User: This nanobody covers a patch where neighbouring strands of its target meet helices and a connecting loop, a surface with several positive charges, some greasy spots and one notable acid. The target is an SCP domain-containing protein from Macrococcus, and the sequence may be only one domain of it. Both chains are numbered sequentially as shown.
Target: MKKLLSVSLTSAILFSGVSYVAPKSADAATNSEFNTSNKLSNYRLNVELLKLINKERKANGVAPIKYISDKKIKTGANKRAEEVTKVFSHYRPDATLYKTAFPKSVQPIIKGENVMKRSIKSTETASTDEKYLAKLMFNQWLQTNDHKENMLRKTFKRSSIAMKVAYDLNKQRNYYYAVLIFTTK
Starting nanobody: QVQLVESGGGSVQAGGSLRLSCVASGDTFDLYAMGWFRQAPGKEREGVAALDTVLRTTYYADSVKGRFTVSLDNAKNTVYLQMNSLKPEDTALYYCAASDSPLLRRFFGGGDNYWGQGTQVTVSA
What holds the two together at the outset?

Advisor: Every structure and every shift in binding here comes from computation, not from an experiment, so whether any of these designs really binds is unknown. In the modelled complex, CDR1 lies on the target's strands: F29 rests against K117 and R118, D30 forms a salt bridge with R118 and hydrogen bonds with S119, and Y32 covers R118 and I120 while its side chain hydrogen-bonds to the backbone of S119. From CDR2, V54 touches L136 on a helix. In CDR3, D100 pairs with R173, S101 hydrogen-bonds to E124, P102 sits among I120, E124, A126 and Y132, and R106 forms a salt bridge with E124.

User: That is the first template. Round one is F29W+T53S, in CDR1 and CDR2. What happens?

Advisor: The pair is predicted to bind more weakly, so the template stays. F29 lies over K117 and R118, while T53 makes only slight contact with Q143. Neither new residue can be placed reliably. Tryptophan's larger ring may fit poorly beside those two charged side chains, but the rounds so far can't separate it from T53S.

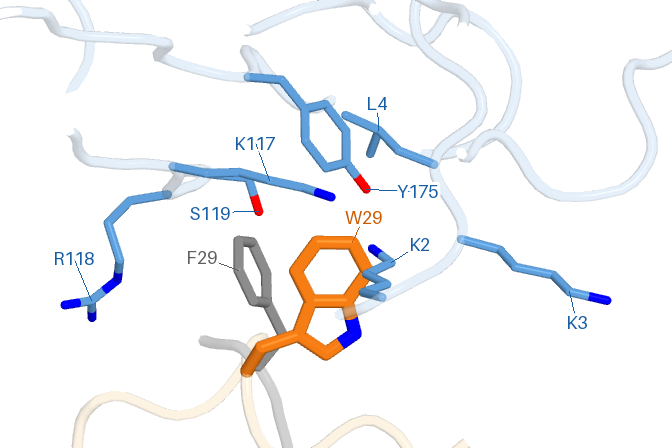
F29W laid onto the earlier design's pose, with the old side chain in gray, the new one in orange and the target's K117, R118, S119 and Y175 in blue. These views use one predicted model apiece and draw its polar contacts as dashes; the text counts only contacts that most of the models share.

User: Next, Y32H+L55V, again one substitution in CDR1 and one in CDR2.

Advisor: Predicted affinity decreases, and the template is unchanged. Y32 combines contact with R118 and I120 and a hydrogen bond to the backbone of S119; L55 has no lasting contact with the target. The variant's own contacts are uncertain. Histidine is smaller than tyrosine and has no hydroxyl, so it probably replaces that combination poorly.

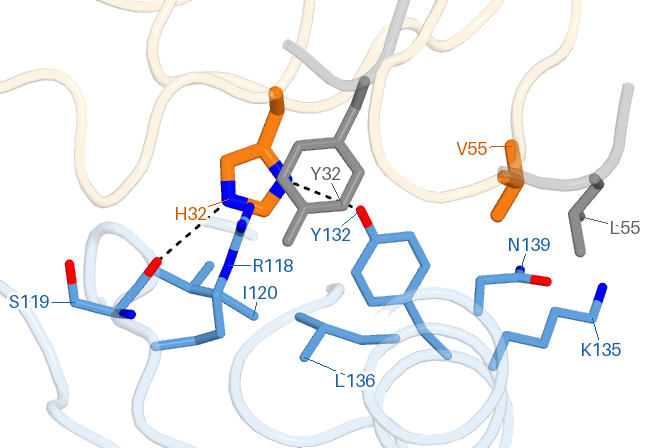
Y32H and L55V, with the target's R118, S119, I120 and L136.

User: What about Y32L+D100G, which changes CDR1 and CDR3 together?

Advisor: This one is expected to reduce affinity, so it isn't carried forward. On the template, Y32 has the contacts just described, and D100 lies against R173 in a salt bridge. Leucine can't make a side-chain hydrogen bond and glycine carries no charge, so both losses plausibly matter, in unknown proportion. The model gives no dependable new placement.

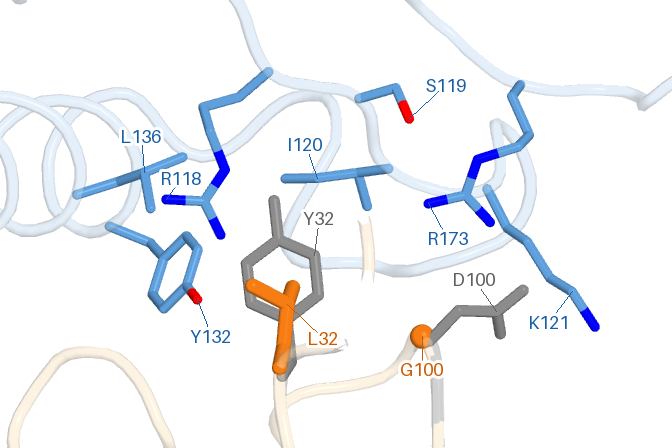
Y32L and D100G laid onto the earlier design's pose, with the target's R118, S119, I120 and R173.

User: Y32F+L55F keeps an aromatic ring at 32. How does it do?

Advisor: It is predicted to bind more weakly than the template, which stays as it is. Phenylalanine keeps the ring that could cover R118 and I120 but lacks the hydroxyl behind the hydrogen bond to S119's backbone. That missing group is a likely contributor, though L55F adds bulk in CDR2 at the same time and the variant's pose is unclear.

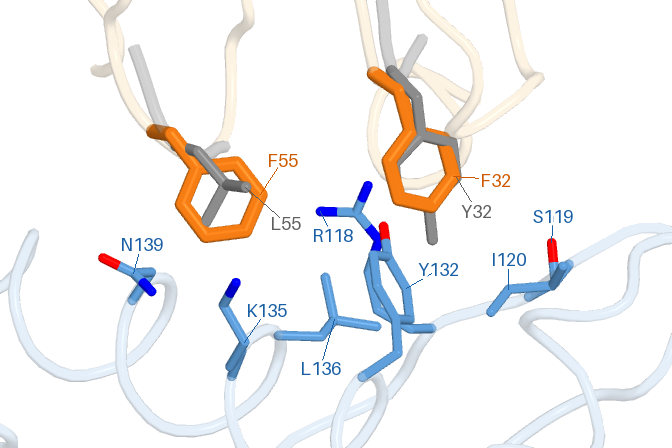
Y32F and L55F, with the target's R118, S119, I120, K135 and L136.

User: Now D30Q+V54Q, glutamine in both CDR1 and CDR2.

Advisor: Predicted affinity decreases here too, and the template holds. D30 gives up its negative charge, and with it the salt bridge to R118; V54 gives up a greasy side chain that touches L136. A neutral residue facing R118 and a polar one facing L136 both look like poor exchanges, but the model settles on no firm replacement contacts.

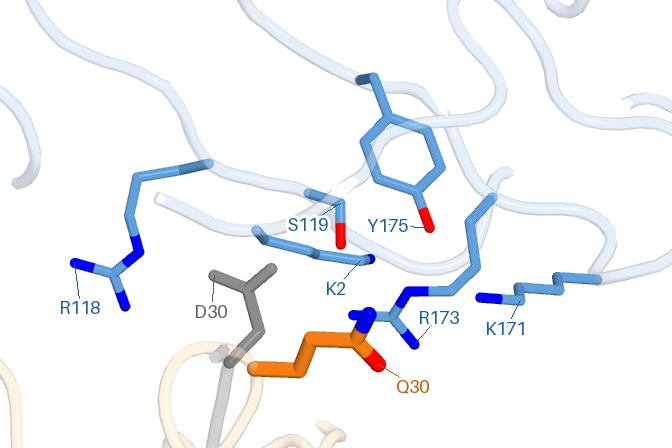
D30Q laid onto the earlier design's pose, with the target's R118, S119, K171 and R173.

User: Y32H comes back with a different partner, L103V in CDR3. What is the prediction?

Advisor: The double substitution is expected to reduce affinity, leaving the template in place. L103 only grazes E124, so Y32, with its contacts to R118, S119 and I120, has more to lose. Y32H has now fallen short beside two different partners, which makes it the likelier source of trouble without proving it. Its new contacts remain unresolved.

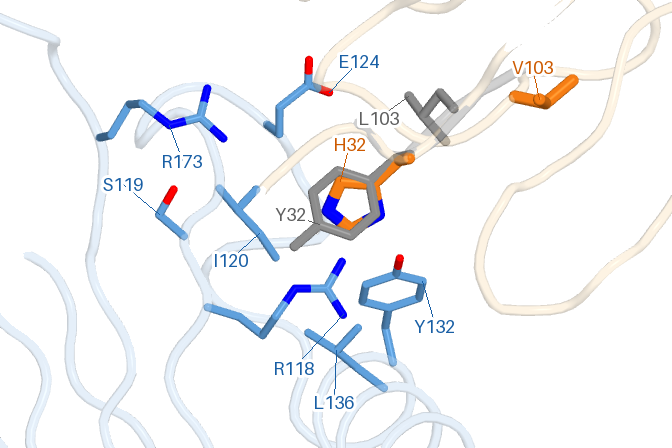
Y32H and L103V laid onto the earlier design's pose, with the target's R118, S119, I120 and E124.

User: And Y32F with L55I?

Advisor: Again, the variant is predicted to bind more weakly, and nothing is carried forward. L55 still has no steady partner on the target, while Y32 loses the hydroxyl that bonds to S119's backbone. As with the earlier Y32F pair, that loss is a reasonable suspect, but no trustworthy pose shows what F32 does instead.

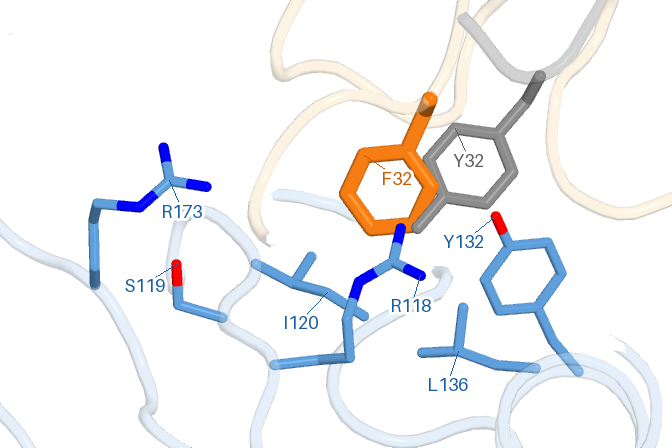
Y32F, with the target's R118, S119, I120 and L136.

User: The next round is V54A+P102V, a smaller residue in CDR2 and a proline replaced in CDR3.

Advisor: Predicted affinity increases by a large margin, so A54 and V102 enter the template. The whole pose shifts. V54 had touched L136; A54 instead hydrogen-bonds through its backbone to N139. V102 keeps contact with I120, E124 and Y132, loses A126, and gains a backbone hydrogen bond to E124. Elsewhere, R56 now rests on N139 and D100 adds a salt bridge with K121. Alanine's smaller size may allow a closer approach, but the two substitutions can't be credited separately.

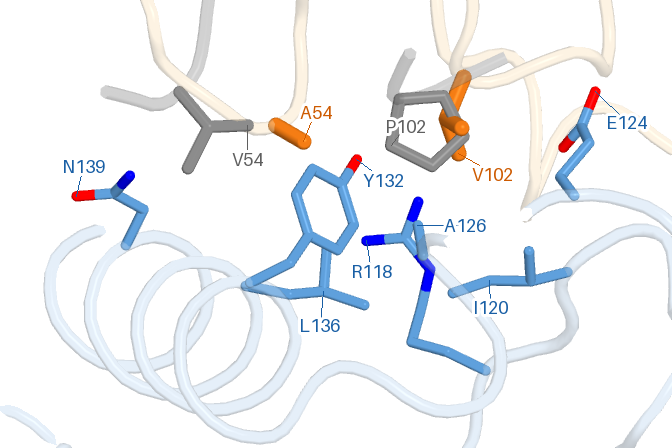
P102V and V54A, with the target's I120, E124, A126, Y132, L136 and N139.

User: On that new template, try Y32D+L55Y.

Advisor: It is predicted to bind far more weakly, and the template stays. In the shifted pose, Y32 touches R118, S119, I120 and L136 and still bonds to S119's backbone, while L55 now lies against K135. Aspartate could suit R118's charge, but it is small and has no ring to cover I120 and L136, which may be the larger cost. L55Y changes a contact too, and neither new side chain is placed with certainty.

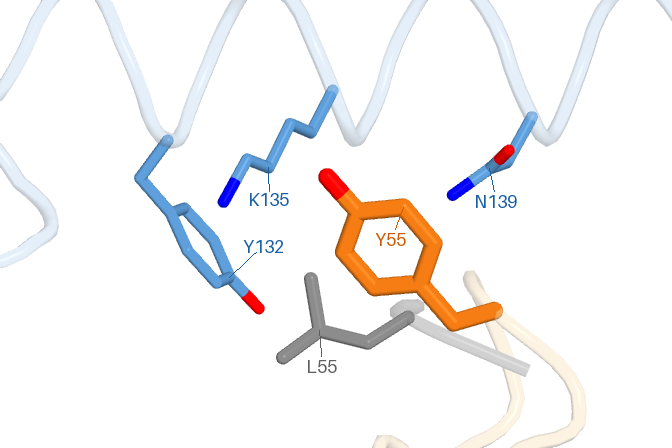
L55Y laid onto the earlier design's pose, with the target's Y132, K135 and N139.

User: How about D30N+S101A, small changes in CDR1 and CDR3?

Advisor: Small as they look, they are expected to reduce affinity strongly, so neither is kept. D30 holds R118 through a salt bridge and S119 through hydrogen bonds; S101 hydrogen-bonds to E124. Asparagine is close to aspartate in size but neutral, and alanine has no hydroxyl. Either loss could contribute, and the variant's contacts can't be read reliably.

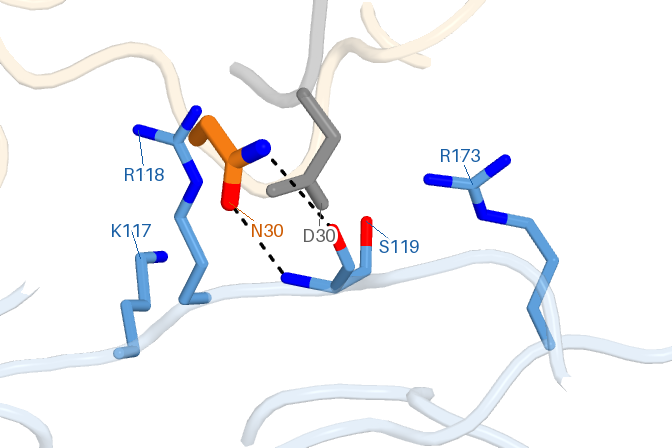
D30N, with the target's K117, R118, S119 and R173.

User: Then Y32A+R56K, which trims CDR1 and swaps one positive residue for another in CDR2.

Advisor: Predicted affinity decreases sharply, and the template is retained. Alanine removes nearly all of the side chain that covers R118, I120 and L136, along with its hydrogen bond to S119's backbone. R56 rests on N139, and lysine keeps its charge but has a different shape. The loss of tyrosine's bulk seems the more obvious problem, though the pair doesn't isolate it and the new pose is doubtful.

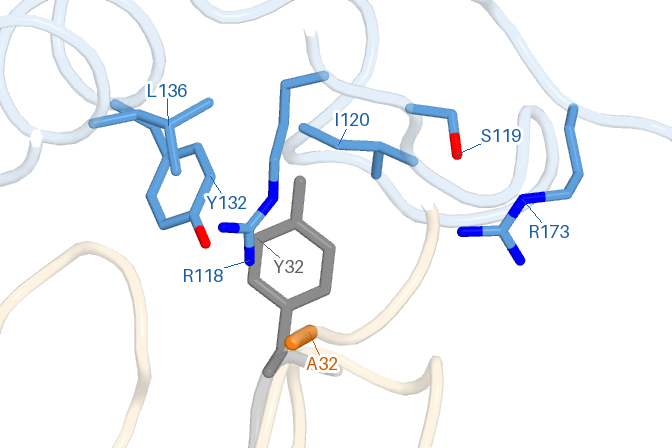
Y32A, with the target's R118, S119, I120 and L136.

User: Y32L+S101N next. Does leucine do any better on this template?

Advisor: No, the combination is predicted to bind much more weakly, so the template doesn't move. Leucine is greasy enough for I120 and L136 but has neither the ring nor the hydroxyl of Y32. At 101, asparagine can still hydrogen-bond, yet it is larger than the serine that meets E124. Both changes remain suspects, since no clear new contacts emerge.

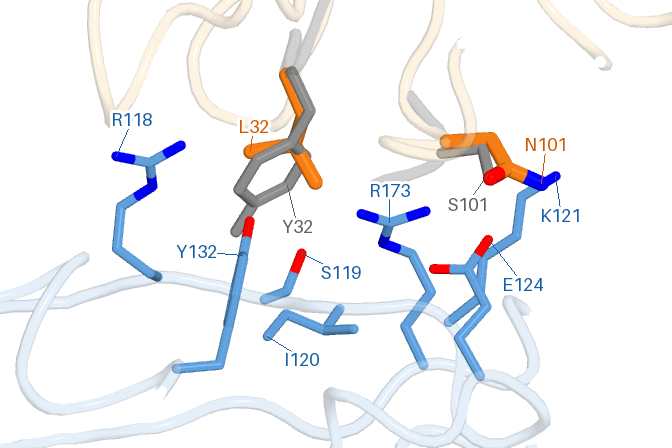
Y32L and S101N laid onto the earlier design's pose, with the target's R118, S119, I120 and E124.

User: What if both CDR1 contacts change at once, with D30S+Y32E?

Advisor: Affinity is expected to fall heavily, and neither substitution is carried forward. The negative charge moves from position 30 to position 32. Serine can't form D30's salt bridge with R118, and glutamate brings no ring to the greasy contacts of Y32. A charge in this area evidently isn't enough by itself in the model, although no settled pose shows where E32 points.

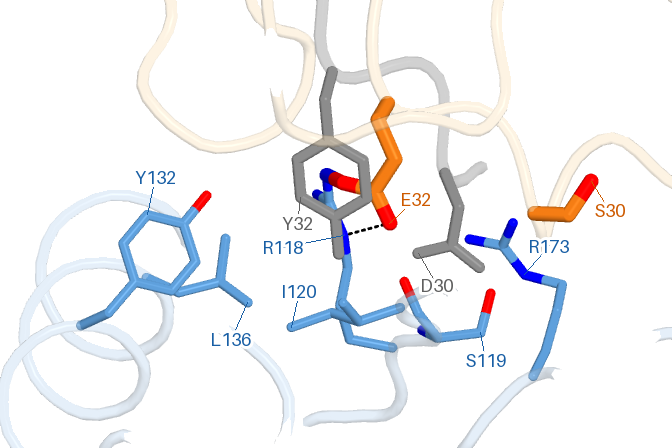
Y32E and D30S, with the target's R118, S119, I120 and L136.

User: Consider F29N+F108W, in CDR1 and CDR3.

Advisor: The pair is expected to enhance affinity, a plain gain, so N29 and W108 join A54 and V102 in the template. Since the pose shift, F29 has had only light contact with S16 and R118; N29 makes a backbone hydrogen bond to R118. Position 108 has no lasting target contact before or after, and R56 loses its contact with N139. A small polar residue may suit this charged edge better than a large ring, but the contacts don't show what F108W contributes.

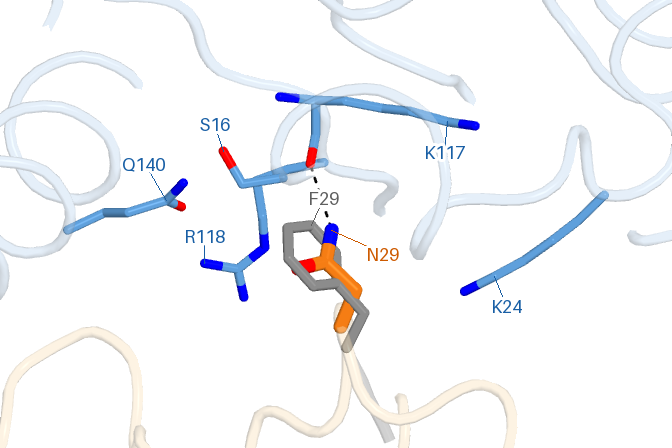
F29N, with the target's S16, K24, K117, R118 and Q140.

User: With those in place, N29Y+V102P puts an aromatic back at 29 and proline back at 102.

Advisor: That is predicted to bind far more weakly, and the template keeps N29 and V102. Those two residues supply backbone hydrogen bonds to R118 and E124, and V102 also touches I120, E124 and Y132. Tyrosine's bulk and proline's constrained backbone may each disturb this arrangement. The model offers no dependable contacts for the pair, so the blame can't be divided.

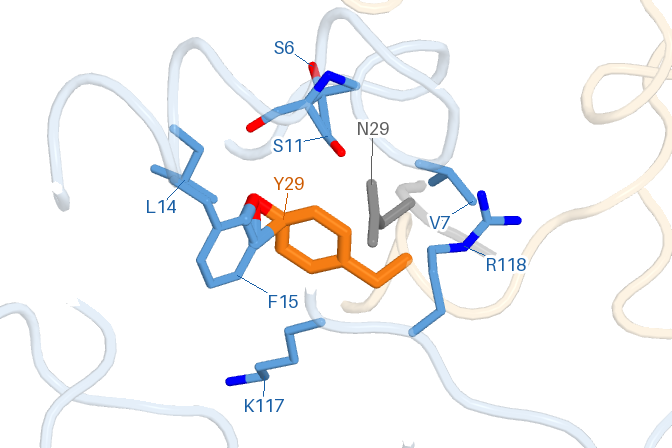
N29Y, with the target's F15, K117 and R118.

User: Round sixteen is N29R+A54Y, larger residues in CDR1 and CDR2.

Advisor: Predicted affinity decreases greatly, so the template is unchanged. The pose shifts again. R29 loses the backbone hydrogen bond to R118 and lies near K117, where two positive charges should repel. Y54 gains contact with Y132 and L136 but gives up A54's backbone hydrogen bond to N139, and Y32 loses L136. The added greasy contact apparently doesn't make up for the rest.

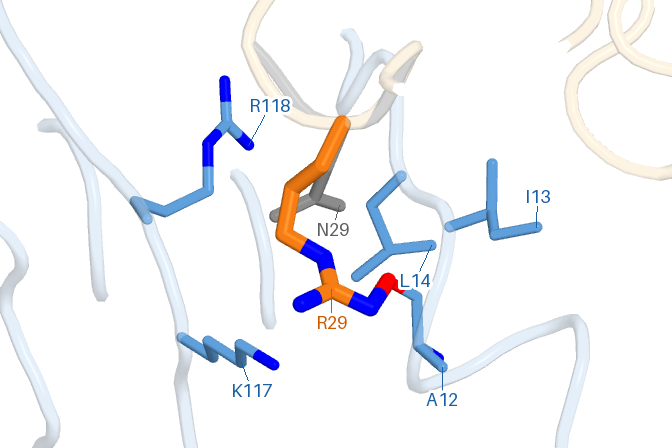
N29R, with the old binder laid onto the new pose and the target's L14, K117 and R118.

User: And T28D+S101I, in CDR1 and CDR3?

Advisor: This pair is expected to reduce affinity by a wide margin, and the template stands. T28 has no steady contact with the target, so its part is unexplained. S101 hydrogen-bonds to E124, which isoleucine's bulky, greasy side chain can't do, a likely handicap beside an acid. The variant's actual contacts are uncertain.

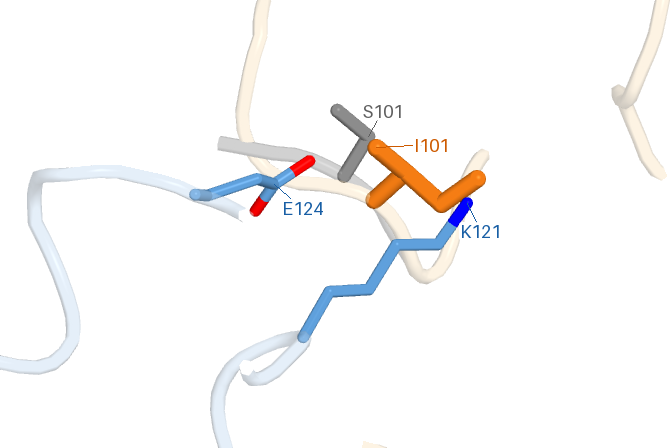
S101I laid onto the earlier design's pose, with the target's K121 and E124.

User: Which design comes out best overall, and what does this target want from a binder?

Advisor: The best is the template carrying F29N, V54A, P102V and F108W, predicted to bind far more tightly than the starting design.
Best nanobody: QVQLVESGGGSVQAGGSLRLSCVASGDTNDLYAMGWFRQAPGKEREGVAALDTALRTTYYADSVKGRFTVSLDNAKNTVYLQMNSLKPEDTALYYCAASDSVLLRRFWGGGDNYWGQGTQVTVSA

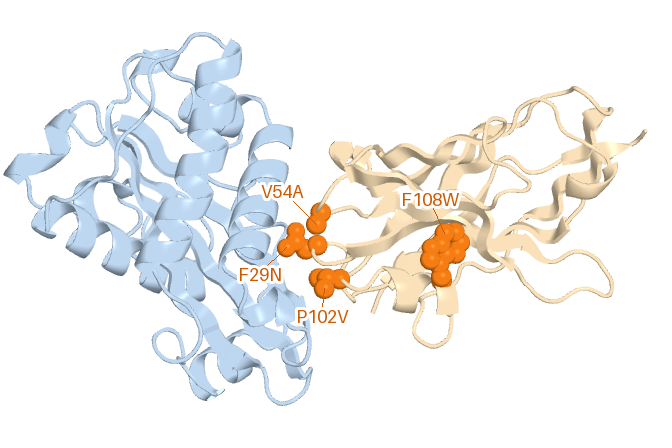
The whole final complex, with the target in pale blue, the binder in pale orange and the side chains that differ from the start as orange spheres.

The predictions favor a CDR1 that grips the strands. Position 32 wants tyrosine, whose ring covers R118, I120 and L136 while its hydroxyl reaches S119's backbone; H, F, L, D, A and E all fare worse, always with a partner substitution. Position 30 wants aspartate's negative charge for R118, since Q, N and S all accompany losses. At 29, asparagine is favored over bulky aromatics, and arginine brings unwelcome positive charge near K117.

In CDR3, a small hydroxyl at 101 suits E124 better than A, N or I do in their pairs. Valine at 102 is favored over proline, meeting I120, E124 and Y132. D100 pairs with K121 and R173, so an acid makes sense there, though only glycine was tried, alongside Y32L. R106 now sits near K121, a possible charge clash that remains untested.

In CDR2, small alanine at 54 does better than V, Q or Y in the combinations tried, and its backbone meets N139. Leucine at 55 rests on K135; its replacements always came with a change at Y32, so its own importance is open. Broadly, the predictions favor acids facing the target's lysines and arginines, a tyrosine at the center, and small residues where the backbone comes close. They disfavor neutralizing D30, trimming Y32, or adding bulk at 29, 54 and 101. Because every round paired two substitutions, these remain patterns rather than proven single effects.